A tyrosine, with its broad ring and polar hydroxyl, stands out on a helix of our target, a leucine-binding protein domain-containing protein.

Target sequence: MNTVQHVLDVDPSLESEMLTLIALMKQNKPAIHDIVIGCSRHEAYIHTAYQFKALWEAYGGPFSDGGQVLAVVDWNEHSKSFNKYIRRIERHNPDAFVALGSTEGFEQIMRRLHRITDIKAHRTYVMSTLASQSMINSGGMFIFEGMQGVTPFGHNFVVESGMLQVK

Starting design, an 83-residue minibinder: SRQEREMAFALQVLALYREAKAQSDPRDPAVQAALLEKSKAVFADAGFTDKAGVEELLTRLLTVLVAGDAEYRRYKENGNDYQ

Modelled complex:
């Protein structure tokens, strides 16, 4: 058995997801360089957010010199108010918002971003735990419209007319 | 393209990095040297001939990943980790 086969037997799903999402974002027009990463306040999601930060800084942006992460914002899924997290995201005026975590807190974030900021779903990119048709259904008609991300199977998706459209 | 090959290499290195980090300190020069040798072996077996390019890409990636893990550790040490 050769070395290449041994390396490929490692479970790459998380890393593959992150690089797939970065590739999607690098193709966007207008260009995405400065981002904010948001996540549920759990050790695994926060650790993943910092790994995404490292990858974006190395491989992100419209050119070969990487992107910039302006902040990593984690939210308590059980918070009585999400407004402080919205302020932490919005004050950086990012080109895009990148999110990972559990759907319940993220839904609260997106409702508020949609209502009170210019950071709309069409500037939001998500990892696969947020590729949830049931979340999109519960969020109402327009909150998630235009949101993009990666499915658990490594395919890109976009939310169009309230539906996850795999591309 | 060159960028596609670099991202494919980064995917393989990230898998090796995550595996190594589970068992050792990735800031340890010996761990970083082992990661470099594994990365060279993978691309040598696949027919890559640009060893200088591989070393530059690996060094850049490791530097940023180690810094990212350090930022996460500072986050945990400052009481932002409730687990």
């Amino acid at each position: 058995m050769n070395t290449v086969q041994h390396v490929l037997d490692v479970d790459p799903s998380l890393e593959s997801e992150m690089l797939t999402l970065i590739a999607l974002m690098k193709q966007n027009k207008p260009a995405i360089h400065d981002i904010v990463i948001g996540c549920s306040r759990h050790e695994a999601y926060i650790h993943t957010a910092y790994q995404f930060k490292a990858l974006w800084e190395a491989y992100g942006g419209p050119f070969s010199d990487g992107g910039q992460v302006l902040a990593v914002v984690d939210w308590n899924e059980h918070s009585k108010s999400f407004n402080k997290y919205i302020r932490r995201i919005e004050r950086h005026n990012p080109d895009a918002f990148v999110a990972l975590g559990s759907t319940e807190g993220f839904e609260q974030i997106m409702r508020r971003l949609h209502r009170i900021t210019d950071i709309k779903a069409h500037r939001t990119y998500v990892m696969s735990t947020l590729a949830s048709q049931s979340m999109i259904n519960s969020g109402g008609m327009f909150i998630f419209e235009g949101m993009q991300g990666v499915t658990p199977f490594g395919h890109n998706f976009v939310v169009e007319s309230g539906m996850l459209q795999v591309k | 393209s060159r960028q596609e090959r670099e991202m494919a290499f980064a995917l393989q290195v990230l898998a090796l990095y995550r595996e190594a980090k589970a068992q050792s300190d990735p800031r340890d020069p010996a761990v970083q040297a082992a990661l470099l040798e594994k990365s060279k072996a993978v691309f040598a077996d696949a027919g890559f001939t640009d060893k200088a390019g591989v070393e530059e890409l690996l060094t850049r990636l490791l530097t940023v990943l180690v810094a990212g893990d350090a930022e996460y550790r500072r986050y945990k040490e400052n009481g932002n980790d409730y687990q």

That tyrosine is the target's Y59. Every structure and outcome here is a computed prediction, untested by experiment. Each mutant makes one substitution in the working design, the best binder so far, and is compared with it.

What verdict describes the predicted binding consequence of Y72K?

Result: Decline. Lysine replaces an aromatic ring on the binder's third helix with a flexible, charged chain. Neither version is placed reliably on the target, so contacts cannot explain the loss. Y72 stays.

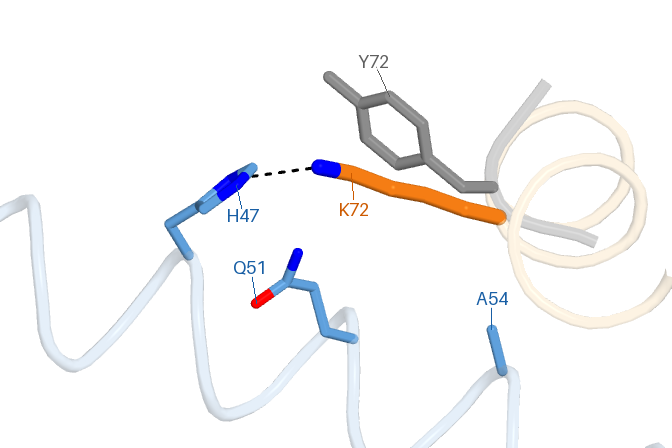
Y72K near target H47, Q51 and A54, with the old binder overlaid on the new pose, the old side chain gray, the new one orange and target residues blue. Dashes in these pictures mark polar contacts in a single prediction; the description keeps to bonds found in a majority of the models.

Would you expect A41L to loosen the binder's hold?

Result: No, the predicted hold is about the same. With either side chain at this second-helix position, the binder's placement remains uncertain. We keep A41.

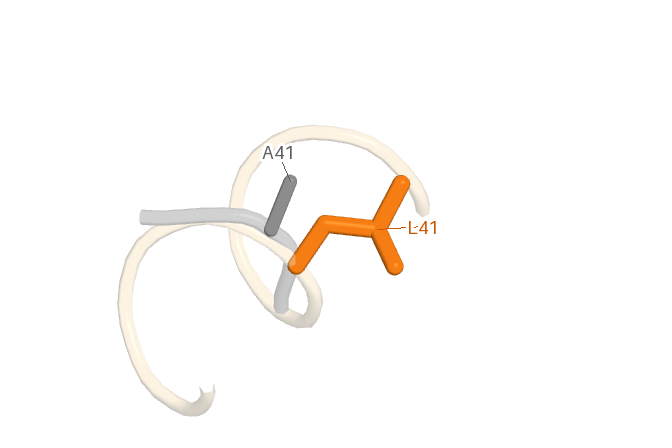
A41L, with the old binder overlaid on the new pose and no target residue nearby.

Is binding preserved, improved or reduced following V64L?

Result: Improved, by prediction. The binder now takes a well-defined position, with L64 on its third helix resting against target A54, E57 and A58. Leucine's longer reach may help it settle over the two small alanines. V64L joins the working design.

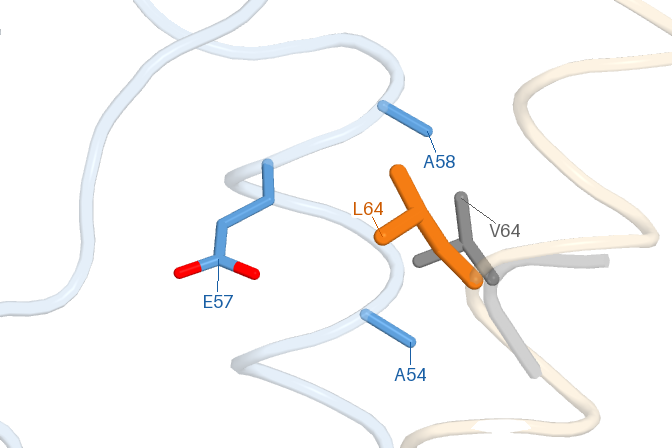
V64L beside target A54, E57 and A58.

Can you tell me whether Y72Q improves or worsens binding?

Result: It worsens predicted binding. In the working design, Y72 lies against target E43, I46, H47 and Y50 and hydrogen-bonds to E43. With glutamine the placement becomes uncertain again, suggesting that a polar amide cannot stand in for the ring. Y72 stays.

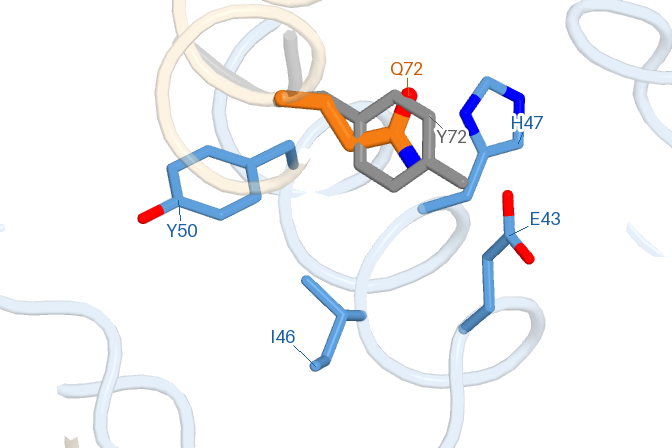
Y72Q with target E43, I46, H47 and Y50.

What does Y72K do to binding now that L64 is present?

Result: Decline, and the predicted drop is large. The ring's packing and the hydrogen bond to target E43 give way to a complex with no dependable arrangement. A positive charge apparently cannot make up for the missing aromatic surface, even near a glutamate. We discard the mutant.

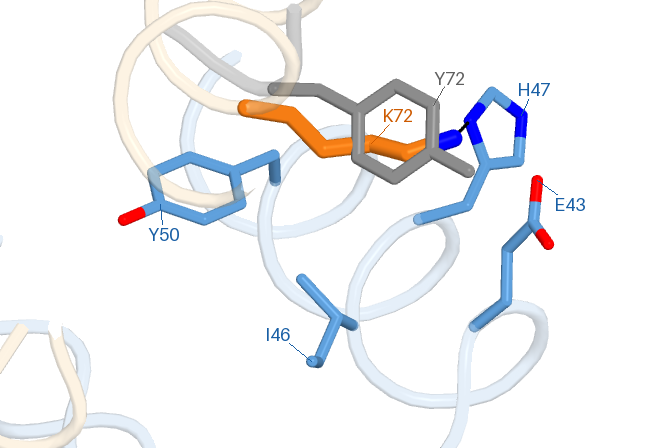
Y72K with target E43, I46, H47 and Y50.

Would you expect R18Y to loosen the hold?

Result: Yes, the modelled hold loosens. On the binder's first helix, R18 touches target P12 and forms a salt bridge with E15. Tyrosine instead meets target Q51 and hydrogen-bonds to it, the binder shifts, and its Y72 stops packing against target E43. The new contact seems poor payment for the charge pair, and R18 stays.

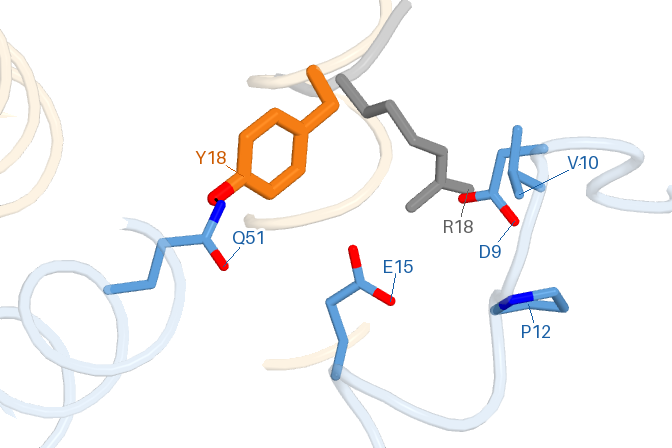
R18Y among target D9, V10, P12, E15 and Q51.

Does E6D leave binding preserved, improved or reduced?

Result: Reduced, as computed. The binder's E6, on the first helix, leans on target Y59, whereas aspartate only grazes it. The charge is unchanged, so the shorter reach is the likely cause. We keep E6.

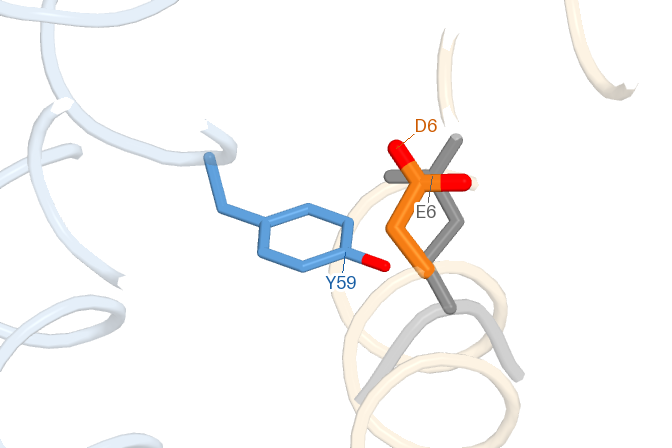
E6D beside target Y59.

Does Y72F improve or worsen binding?

Result: It improves predicted binding. Phenylalanine gives up the hydrogen bond to target E43 but still covers E43, I46, H47 and Y50. Taken with the lysine and glutamine mutants, this suggests that the ring is what matters, and that the hydroxyl may not repay the cost of leaving water. F72 is carried forward.

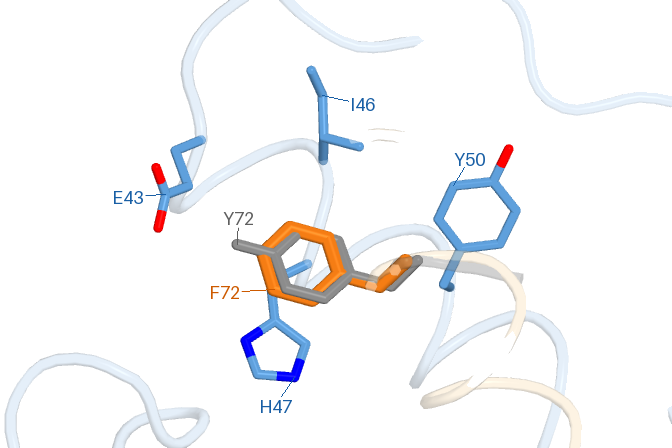
Y72F against target E43, I46, H47 and Y50.

Which verdict sums up the effect of M7I on binding?

Result: Improvement, in the prediction. Both side chains reach from the first helix to target L19, and the binder's Q3 gains a hydrogen bond to target Q27. The less flexible isoleucine may seat this end of the helix better. I7 enters the working design.

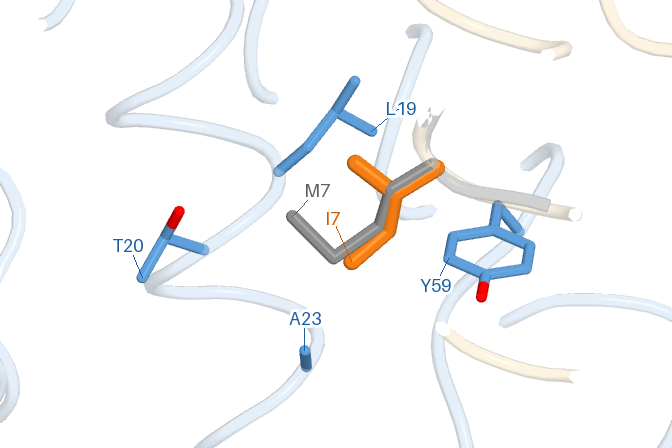
M7I near target L19, T20, A23 and Y59.

Should we expect G68W to loosen the binder's grip?

Result: Yes, the predicted grip is far weaker. Glycine on the third helix only brushes target Y50, while tryptophan presses against H47, Y50, Q51 and A54. Meanwhile the binder's F72 loses its packing with target E43 and Y50, so the bulky newcomer probably crowds out a more useful ring. G68 stays.

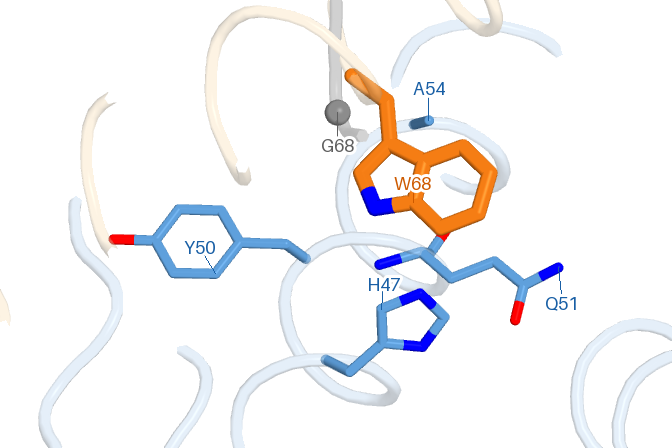
G68W with target H47, Y50, Q51 and A54.

After A10L, is binding preserved, improved or reduced?

Result: Predicted binding is improved. Alanine on the first helix reaches only target L19, while leucine spans L19 and Y59. Bridging these hydrophobic surfaces appears to outweigh a lost contact between binder F72 and target Y50. We adopt L10.

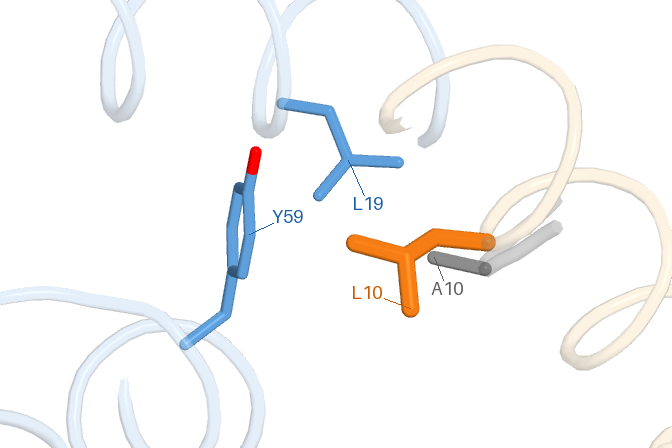
A10L beside target L19 and Y59.

Can you say whether A67K improves or worsens binding?

Result: Neither; the prediction looks neutral. This third-helix alanine has no lasting contact with the target. Lysine brings a like charge near target K53, while binder N80 gains contact with target R41. These effects may cancel, or both may be small. A67 stays.

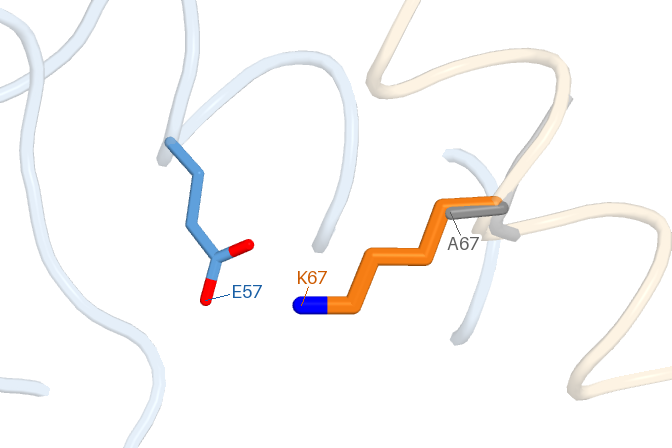
A67K near target E57.

What is your verdict on binding after F9S?

Result: Improvement, as modelled. Neither residue at this first-helix position touches the target consistently. Elsewhere, binder L57 loses contact with target A58, and binder K76 loses its salt bridge to target E43. The contacts do not explain the gain, though serine may suit an exposed position better than a greasy ring. S9 is carried forward.

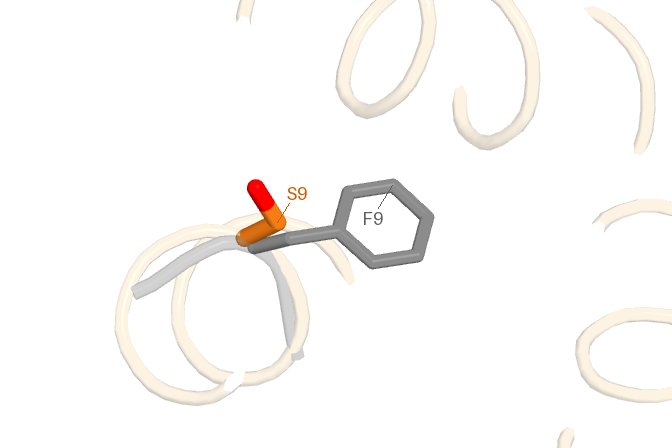
F9S, with no target residue close enough to show.

Would you expect L10N to loosen the hold?

Result: Yes, the computed hold loosens. Asparagine still touches target L19 but loses Y59, and the return of the salt bridge from binder K76 to target E43 does not rescue it. Like alanine, it seems to lack the hydrophobic reach to join L19 and Y59. We keep L10.

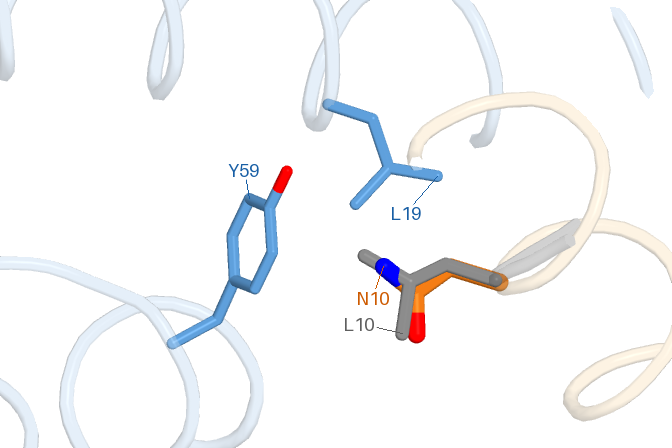
L10N beside target L19 and Y59.

Is binding preserved, improved or reduced with L11Y?

Result: Preserved, by prediction. Either residue on the first helix lies against target E15, S16 and L19. Binder I7 gains contact with target A23 and Y59, and binder L14 with target L19, while binder E71 stops packing against target K53. The extra contacts bring no clear benefit, and L11 stays.

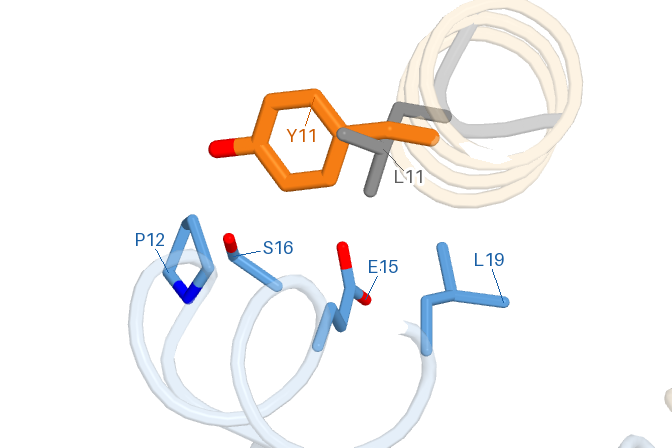
L11Y among target P12, E15, S16 and L19.

Can you tell me whether N80G improves or worsens binding to the target?

Result: Neither; predicted binding is about level. From a binder loop, N80 only skims target R41 and D74, and glycine keeps no regular contact. There was probably little to lose. We retain N80.

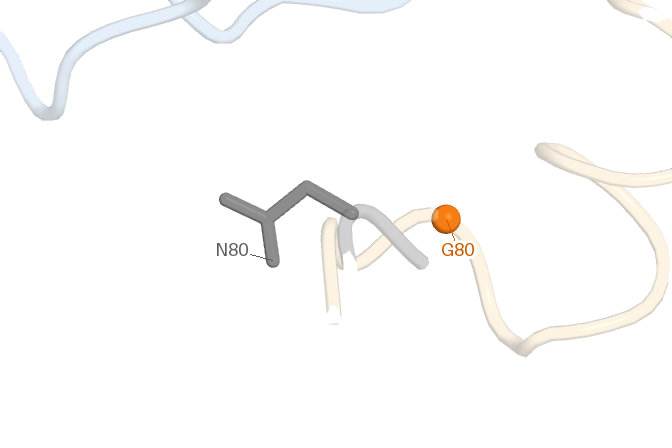
N80G, with the old binder superimposed on the new pose and no target residue in range.

How would you describe the binding consequence of L64T?

Result: None, or nearly none, in the prediction. Threonine keeps leucine's contacts with target A54 and E57 and loses A58, but adds a hydrogen bond to the backbone of A54. That bond, which the similarly shaped valine side chain cannot make, may offset the lost packing. L64 stays.

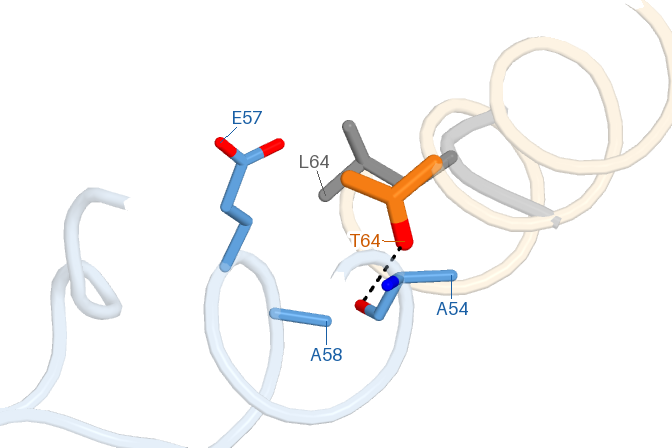
L64T beside target A54, E57 and A58.

The best design overall is therefore M7I/F9S/A10L/V64L/Y72F, which has a confidently modelled interface and is predicted to bind far better than the start.

Final sequence: SRQEREIASLLQVLALYREAKAQSDPRDPAVQAALLEKSKAVFADAGFTDKAGVEELLTRLLTLLVAGDAEFRRYKENGNDYQ

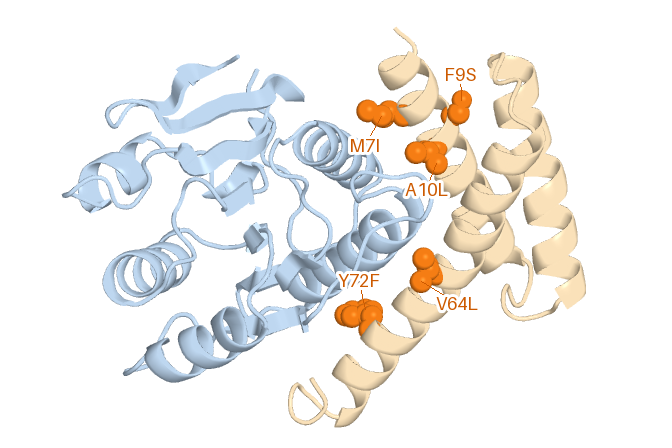
The whole final complex, with the target pale blue, the binder pale orange and side chains that differ from the start as orange spheres.

So what does this target want? On the binder's first helix, the predictions favor isoleucine at 7 against target L19, and leucine at 10 bridging target L19 and Y59. They also favor glutamate at 6, long enough to reach and hydrogen-bond to target Y59, and arginine at 18 to pair with target E15. Binder position 11 accepts leucine or tyrosine.

On the third helix, they favor an aromatic ring at 72, phenylalanine over tyrosine, against target E43, I46, H47 and Y50. Binder position 64 suits leucine over target A54, E57 and A58, or a threonine that trades some packing for a hydrogen bond. Binder R60 hydrogen-bonds to the target backbone at A58 and S64, and binder E71 pairs with target K53, though no mutant tests either.

The predictions argue against lysine or glutamine at binder position 72, tryptophan at 68, a small or polar residue at 10, a shorter acid at 6, and trading the arginine at 18 for tyrosine. They also counsel judging each new contact by what it displaces elsewhere.